# Nanobody design against a fungal BolA-like protein

The target, a BolA-like protein from fungi: MRLLSRRAVLLRAAPRPSLPRPSSALQPPEHLNSAEADIFATLSSGLTPTALEVQDISGGCGSMYALSVTSEKFRGLSTVKRHRLVNEVLKGRVEKWHGLQVRCYLPEGK

The starting nanobody, numbered sequentially along the chain: QVQLVESGGGLVQPGRSLRLSCAASGYTLGNVIVAWYRQAPGKQRELVASISPSGSTIYADSVKGRFTISRDNGKNTVYLQMNSLKPEDTAVYYCNVLNSPYWGQGTQVTVSS

Predicted starting complex, target first:
Amino acid sequence: MRLLSRRAVLLRAAPRPSLPRPSSALQPPEHLNSAEADIFATLSSGLTPTALEVQDISGGCGSMYALSVTSEKFRGLSTVKRHRLVNEVLKGRVEKWHGLQVRCYLPEGK
Amino acid sequence: QVQLVESGGGLVQPGRSLRLSCAASGYTLGNVIVAWYRQAPGKQRELVASISPSGSTIYADSVKGRFTISRDNGKNTVYLQMNSLKPEDTAVYYCNVLNSPYWGQGTQVTVSS
Repeated sequence: MRLLSRRAVLLRAAPRPSLPRPSSALQPPEHLNSAEADIFATLSSGLTPTALEVQDISGGCGSMYALSVTSEKFRGLSTVKRHRLVNEVLKGRVEKWHGLQVRCYLPEGK
Repeated sequence: QVQLVESGGGLVQPGRSLRLSCAASGYTLGNVIVAWYRQAPGKQRELVASISPSGSTIYADSVKGRFTISRDNGKNTVYLQMNSLKPEDTAVYYCNVLNSPYWGQGTQVTVSS
């Protein structure tokens, strides 16, 4: 008889976070260039989004991006503070860019 | 396997203070974004405060001016100082490295007159 982990069982209904789970693991779209794919991976790791779009809007120069991020990790934050959180996740990258357009959503919408 | 362990919760009267601790073993907190979240009964988990490796902080509007997140790198610990506690602050509080999908058991804070 295998010993059941008591802690996992004691999480029976309540202790696991109530955050919506991704219905599937996000895959980067095939069309992303290497810089877009790096940004996609960084945001996926940092914010565990349920939807994520990354687009170089500088014609491929890597200096301006448009992002759309849907994440439970924004819950509790105003729009301005969500943007600040994205900037903190992208620290080391965003400082080198000439422009950034970002939209931040909760899974149920703004 | 790395875990973050929350402690410092308890039952307190409104207007009092508590300090929560988030300690890691086998893991350095100074190089990552660490955040405190809370989940009240029947509500979804929400971000309360975060601190970056550079010391930049973000606070939810509901706690700004009352809560302070800080880090002591010598102790590899992140703190949440909660002042002027209100009944609506009653929740299970979790710390998390922002890049991690894993959540622990948290620490219960109950503010009741």

All structures and binding effects here are computed, so they are plausible estimates rather than measurements.

## Positions across the three CDRs

Q: In trial 1, how do I33E in CDR1 and Y59N in CDR2 compare with the starting design, the first reference?

A: Predicted affinity falls sharply, and the model cannot place the binder reliably. In the reference, binder Ile33 rests against target Glu88 and Val89, while the Tyr59 backbone hydrogen-bonds to target Lys81. A glutamate beside Glu88 could be repelled, although Y59N may also contribute. Neither substitution is kept.

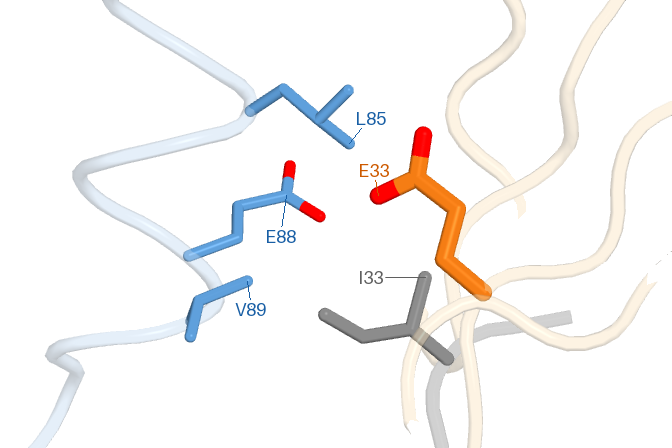
I33E near target Leu85, Glu88 and Val89, with the old side chain gray, the new one orange and target residues blue. Each close-up shows one of several predicted models, with close polar atoms joined by dashes; the text goes by what most predictions agree on, which may be fewer bonds.

Q: What follows in trial 2 from Y59F in CDR2 and S100T in CDR3?

A: The variant is far inferior by the score, with no dependable pose. Binder Tyr59 bonds to target Lys81 through its backbone, which phenylalanine shares, and Ser100 only grazes target Lys73. These contacts do not explain so large a loss. The reference stays.

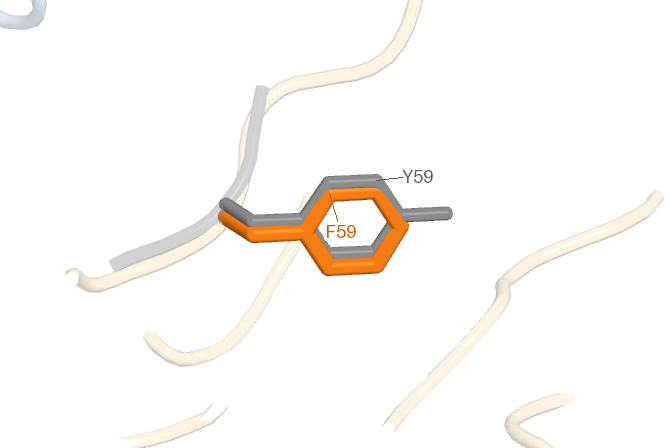
Y59F, with the variant laid onto the reference pose.

Q: Trial 3 pairs T28N in CDR1 with S100L in CDR3. What is the effect?

A: Predicted affinity is about unchanged, so the reference stands. Binder position 28 makes no lasting target contact with either residue. Leu100 brushes target Ser45 as well as Lys73, but remains peripheral. Both positions seem to have room for these changes.

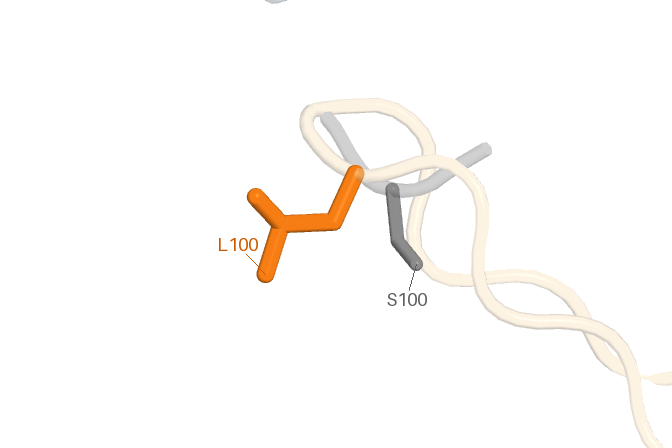
Close-up of S100L.

Q: How does trial 4 fare with T57L in CDR2 and P101V in CDR3?

A: The predicted effect is roughly neutral, and the pair is not adopted. Binder Leu57 keeps the backbone hydrogen bond to target Arg84. Val101 settles against target Thr48, where proline had no regular contact, and framework Tyr37 now meets target Lys73. However, binder Leu47 loses its packing with target Leu77, so gains and losses may cancel.

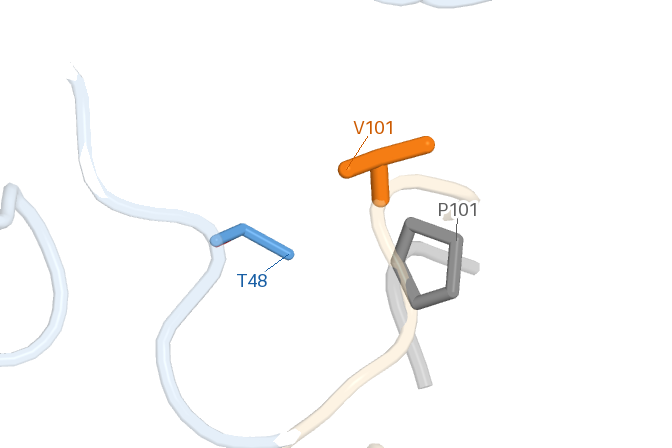
P101V beside target Thr48.

## CDR3 near target Ser45 and Lys73

Q: What happens in trial 5, with I33H in CDR1 and N99Y in CDR3?

A: The predicted effect is strongly negative, and no trustworthy pose emerges. Histidine puts a polar ring where binder Ile33 fitted against target Glu88 and Val89. Tyrosine adds bulk where Asn99 lightly touched target Ser45, Gly46 and Lys73. Either could disturb the fit, and both are dropped.

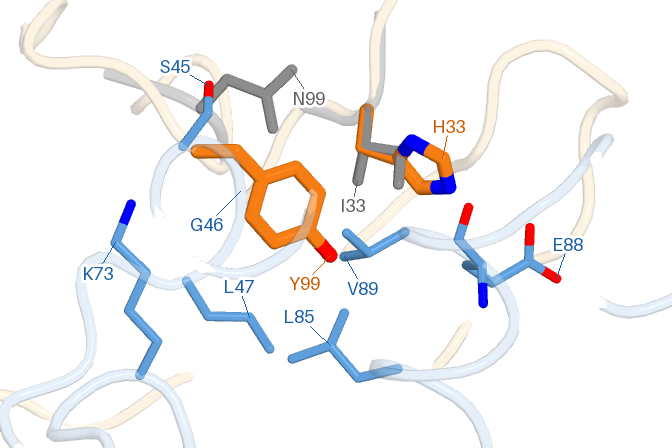
N99Y and I33H laid onto the reference pose, near target Ser45, Gly46, Lys73, Leu85, Glu88 and Val89.

Q: Trial 6 combines N99Y with Y59V in CDR2. How does it compare?

A: It is much inferior by the score and cannot be positioned with confidence. Tyr99 is common to this loss and the previous one, suggesting that a large ring suits the surface around target Ser45 and Gly46 poorly. Yet valine might also shift the binder backbone that bonds to target Lys81. The reference is unchanged.

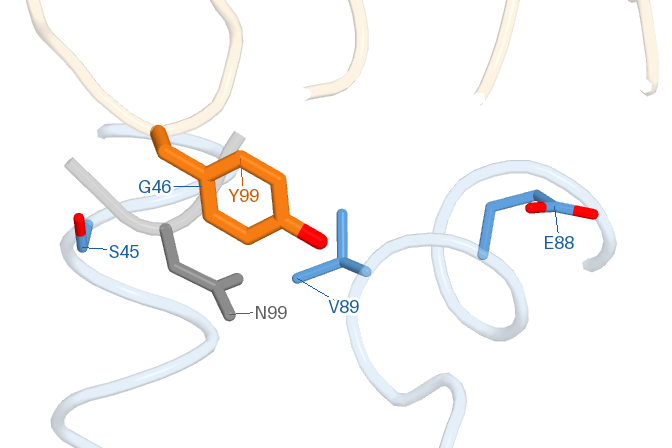
N99Y with target Ser45, Gly46, Glu88 and Val89.

Q: What do Y59F in CDR2 and L98G in CDR3 do in trial 7?

A: Predicted affinity falls steeply, leaving the pose uncertain. Binder Leu98 packs against target Lys73 and Leu85 and makes a backbone hydrogen bond to Lys73. Glycine removes that hydrophobic side chain and may loosen the loop. Y59F also appeared in an earlier loss, so the blame is unresolved. Both are discarded.

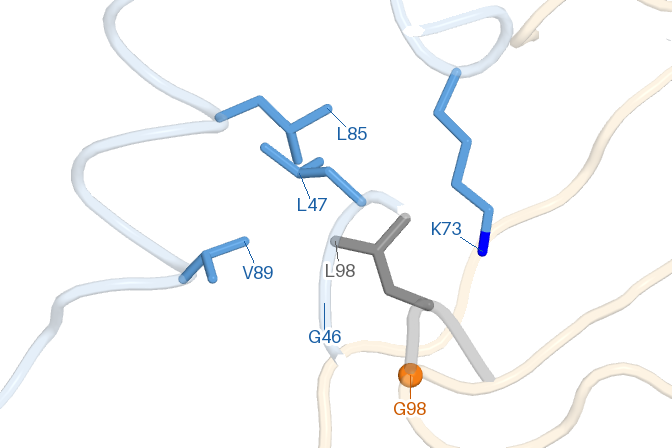
L98G laid onto the reference pose, near target Gly46, Leu47, Lys73, Leu85 and Val89.

Q: At the same positions, what comes of Y59L and L98T in trial 8?

A: A large negative effect is predicted, without a reliable pose, and the reference holds. Threonine is shorter and more polar than binder Leu98, so it probably covers target Leu85 less well. Its effect cannot be separated from that of losing the ring at binder position 59, by target Lys81.

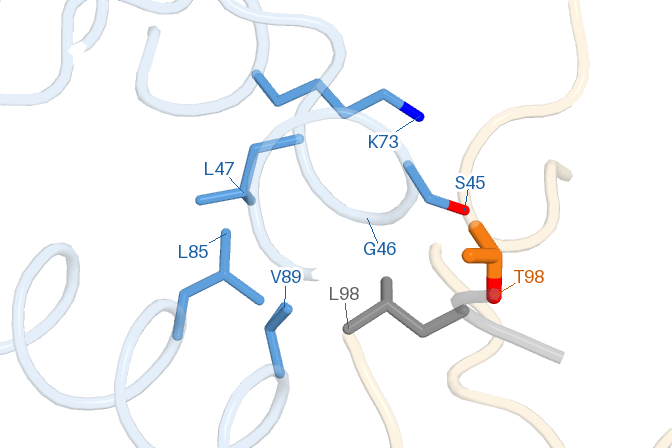
L98T among target Ser45, Gly46, Leu47, Lys73, Leu85 and Val89.

Q: Where does trial 9 land with T57A in CDR2 and N99Q in CDR3?

A: Predicted affinity rises, and this variant becomes the reference. Binder Ala57 preserves the backbone hydrogen bond to target Arg84. Where Asn99 made only glancing contact, Gln99 forms a backbone-mediated hydrogen bond with target Ser45 and packs against Gly46. Glutamine's extra length plausibly helps, though the two substitutions share the credit.

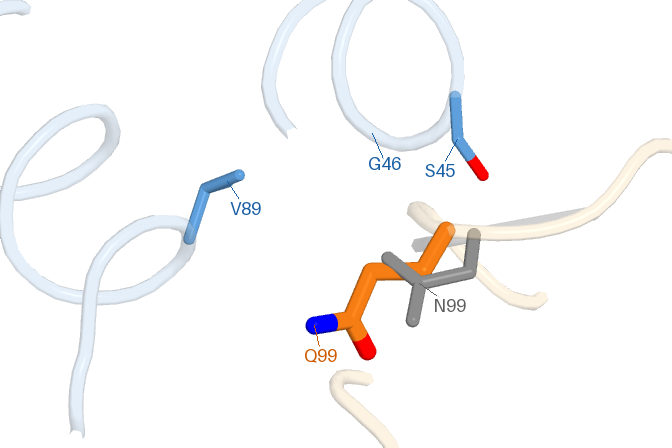
N99Q with target Ser45, Gly46 and Val89.

## CDR1 and CDR2 along the target's Lys81–Val89 stretch

Q: Trial 10 introduces I33S in CDR1 and S50I in CDR2. What results?

A: The pair is far inferior by the score, lacks a credible pose and is dropped. Serine gives up most of the nonpolar surface that binder Ile33 presents to target Glu88 and Val89. Ser50 only skims target Leu85, and although isoleucine might seem a good partner for leucine, it may not have room there.

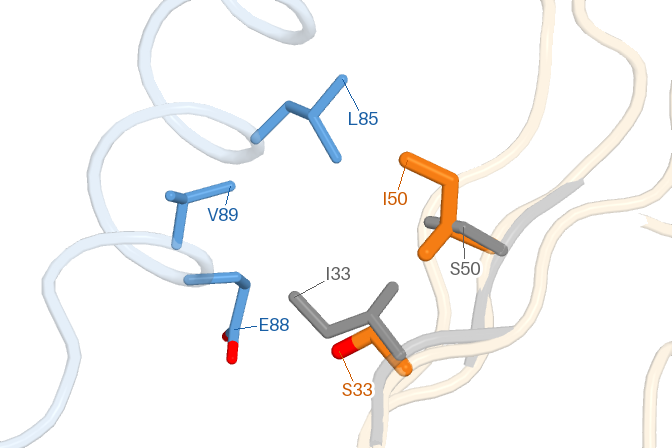
I33S and S50I laid onto the reference pose, near target Leu85, Glu88 and Val89.

Q: How do S52Y and I58D, both in CDR2, perform in trial 11?

A: Predicted affinity falls a long way, and the binder's placement is uncertain. Binder Ile58 lies against target Lys81, Arg84 and Leu85. Aspartate might appear to complement the two positive charges, but this site probably needs hydrophobic contact with their carbon chains and the leucine. Tyr52 could also crowd target Glu88, which Ser52 just reaches. Neither is retained.

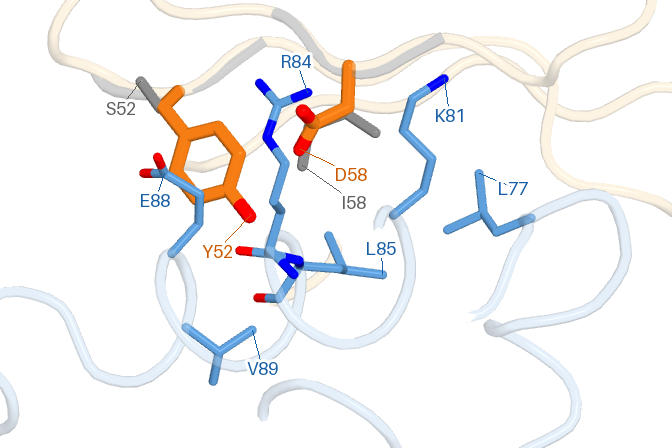
I58D and S52Y laid onto the reference pose, near target Leu77, Lys81, Arg84, Leu85, Glu88 and Val89.

Q: What is the outcome of I33F in CDR1 and Q99S in CDR3 in trial 12?

A: The predicted effect is heavily negative, with no convincing pose, so the reference remains. Phenylalanine is hydrophobic like binder Ile33, but its shape may not suit target Glu88 and Val89. Serine may be too short to reproduce the fit of Gln99 at target Ser45 and Gly46.

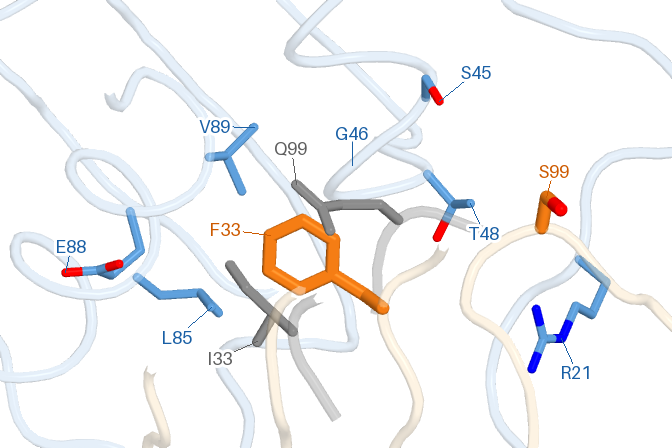
I33F and Q99S with target residues including Ser45, Gly46, Leu85, Glu88 and Val89.

Q: Trial 13 makes S56A and Y59H in CDR2. How does the design respond?

A: It is superior by the score and takes over as the reference. Binder Ser56, which hydrogen-bonded to target Glu88 at the start, by now only brushes Arg84 and Glu88, and Ala56 still grazes Glu88. His59 keeps the backbone bond to target Lys81.

The clearer changes lie elsewhere. Binder Ser52 gains a hydrogen bond to target Glu88, Gln99 now bonds to target Ser45 apparently through side chains, and binder Lys64 no longer sits close to the like-charged target Lys81. A small repositioning may explain the gain, but neither substitution is isolated.

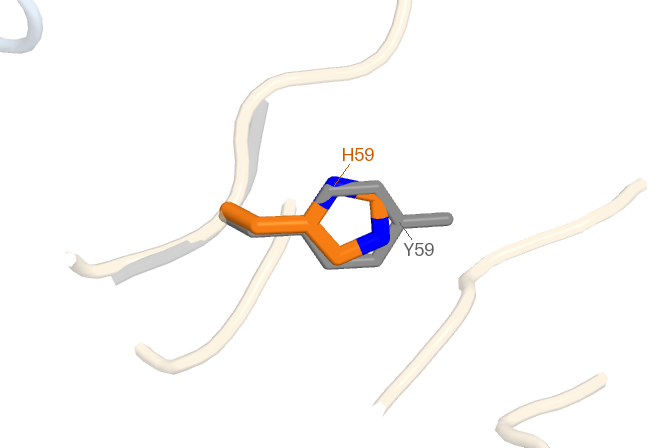
Close-up of Y59H.

Q: What do A56N in CDR2 and Q99E in CDR3 bring in trial 14?

A: Predicted affinity falls greatly, and the pair is set aside. Binder Asn56 gains a hydrogen bond to target Glu88, but Glu99 loses the one to target Ser45 and only skims Ser45 and Gly46. Glutamate adds a charge and lacks glutamine's hydrogen-bond donor, which may matter here. A new bond alone does not ensure a better design.

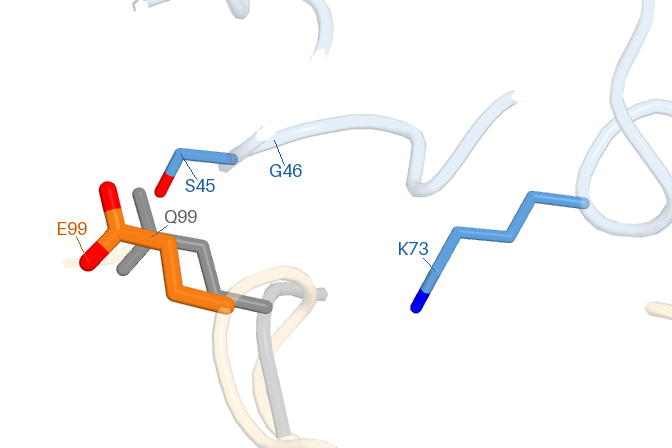
Q99E near target Ser45, Gly46 and Lys73.

## CDR3 from Leu98 to Tyr102

Q: How does trial 15 turn out with S100G and Y102R, both in CDR3?

A: It is much inferior by the score, with an unreliable pose, and the reference is kept. Binder Ser100 hardly meets target Lys73 and Tyr102 has no consistent target contact, so the contacts offer no explanation. The substitutions might alter the loop that presents Leu98 and Gln99.

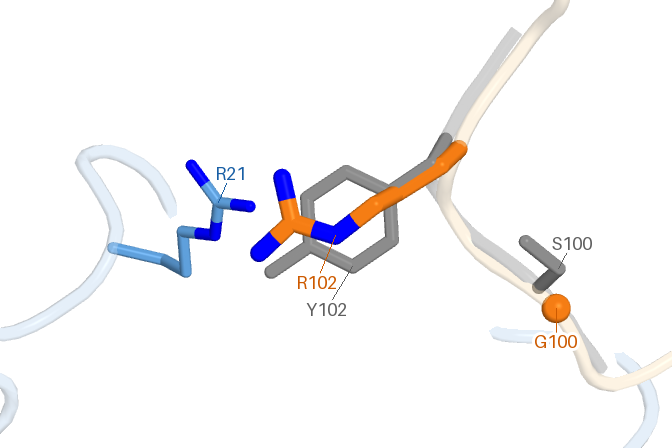
Y102R and S100G laid onto the reference pose, with target Arg21.

Q: In trial 16, what follows from S52N in CDR2 and L98A in CDR3?

A: The model predicts a strongly negative effect and settles on no dependable pose. Binder Leu98 now packs against target Gly46, Lys73 and Leu85, a space alanine is unlikely to fill. Asparagine could also upset the hydrogen bond and close fit of binder Ser52 with target Glu88. Neither goes forward.

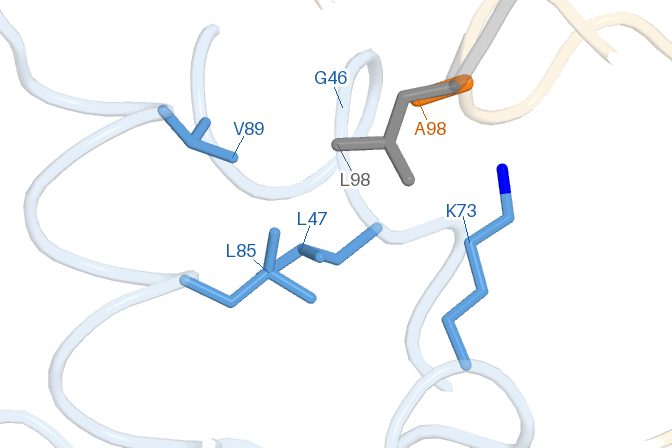
L98A laid onto the reference pose, near target Gly46, Leu47, Lys73, Leu85 and Val89.

Q: Trial 17 tests H59L in CDR2 with L98E in CDR3. What happens?

A: Predicted affinity falls markedly and the pose is in doubt, so the reference stands. Binder Glu98 could in principle pair with target Lys73, but it would also bring a charge against nonpolar Leu85. Leu59 again removes the ring from the binder residue whose backbone bonds to target Lys81, and may share responsibility.

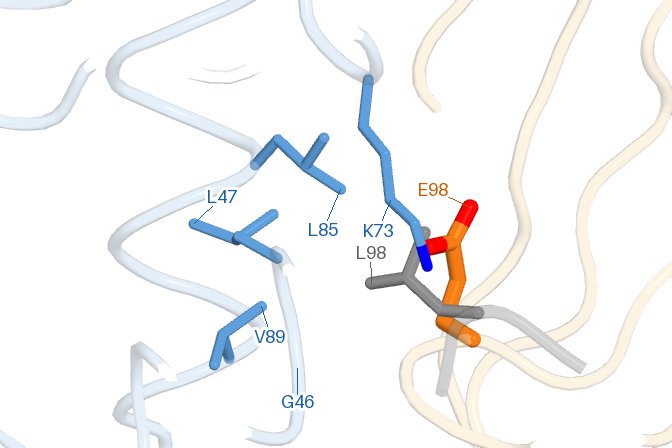
L98E laid onto the reference pose, near target Gly46, Leu47, Lys73, Leu85 and Val89.

## CDR2 near target Arg84 and Glu88

Q: What is the effect of S50G and A56R, both in CDR2, in trial 18?

A: It is predicted to be very negative, with no secure placement, and both are dropped. Binder Ser50 and Ala56 only graze target Leu85 and Glu88, respectively. Arginine could attract Glu88, but might be too bulky or be repelled by target Arg84 and Lys91. Glycine may also destabilize the binder's strand.

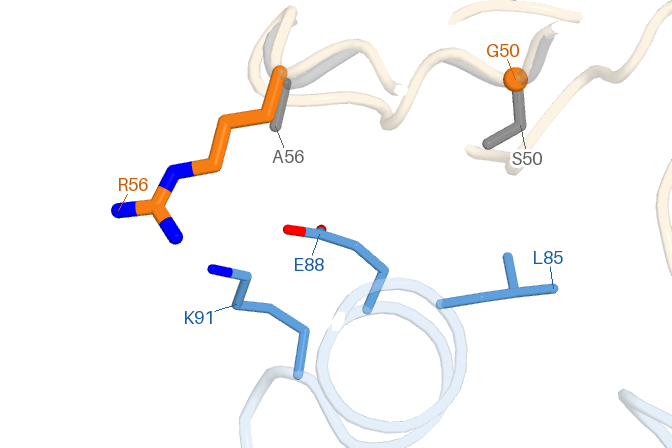
A56R and S50G laid onto the reference pose, near target Leu85, Glu88 and Lys91.

Q: How does trial 19 compare, with P53I and the reversion A57T in CDR2?

A: By the score it is far inferior, and the reference is retained. Binder position 53 has no persistent target contact before or after, and Thr57 keeps the backbone bond to target Arg84. The contacts leave the loss unexplained, though removing proline may change the shape of CDR2.

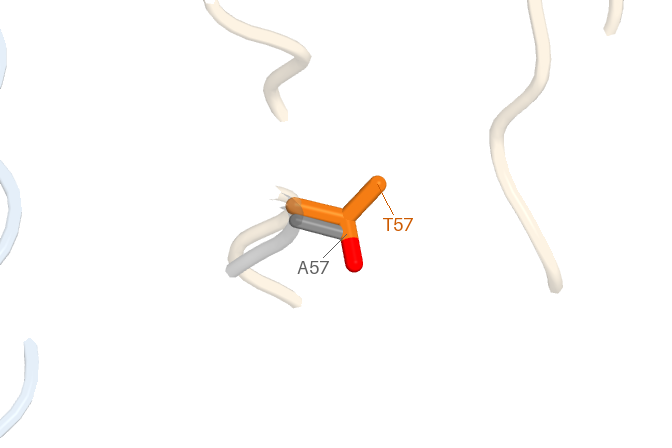
Close-up of A57T.

## What the target wants from a binder

The best design comes from trial 13 and carries S56A, T57A, Y59H and N99Q. It is far superior to the start by the score, and its interface is predicted with confidence.

Its sequence: QVQLVESGGGLVQPGRSLRLSCAASGYTLGNVIVAWYRQAPGKQRELVASISPSGAAIHADSVKGRFTISRDNGKNTVYLQMNSLKPEDTAVYYCNVLQSPYWGQGTQVTVSS

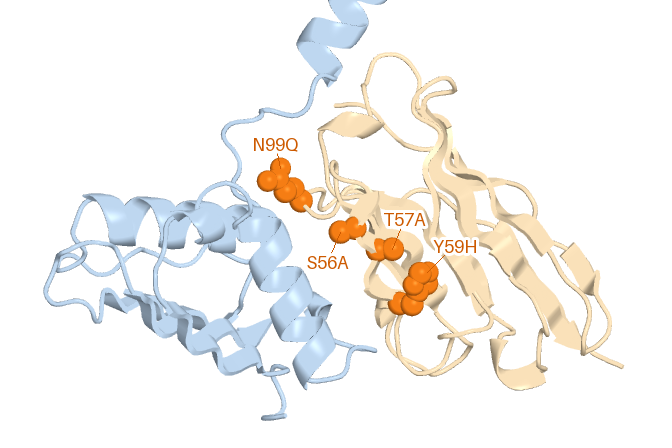
The whole final complex, with the target pale blue, the binder pale orange and side chains that differ from the start as orange spheres.

The predictions favor aliphatic side chains at three binder positions: Ile33 against target Glu88 and Val89, Ile58 against Lys81, Arg84 and Leu85, and Leu98 against Gly46, Lys73 and Leu85. Around these, they favor small, neutral or ring-bearing residues in particular places: Ser52 bonding to target Glu88, Gln99 bonding to target Ser45, alanine at 56 and 57, and histidine at 59. Binder positions 57, 59 and 98 make backbone hydrogen bonds to target Arg84, Lys81 and Lys73, so loop shape probably matters too.

The framework also contributes in the model, although it was never varied. Binder Gln44, Glu46 and Leu47 engage target Arg75, Leu47 packs against target Leu77, and binder Asp61 forms a salt bridge with target Lys81.

The predictions disfavor shrinking the three aliphatic residues or making them charged, placing a ring at 33 or 99, and replacing Gln99 with serine or glutamate. They also caution against assuming that residues with little target contact are free to change. Because substitutions always came in pairs, each single-position preference remains an inference.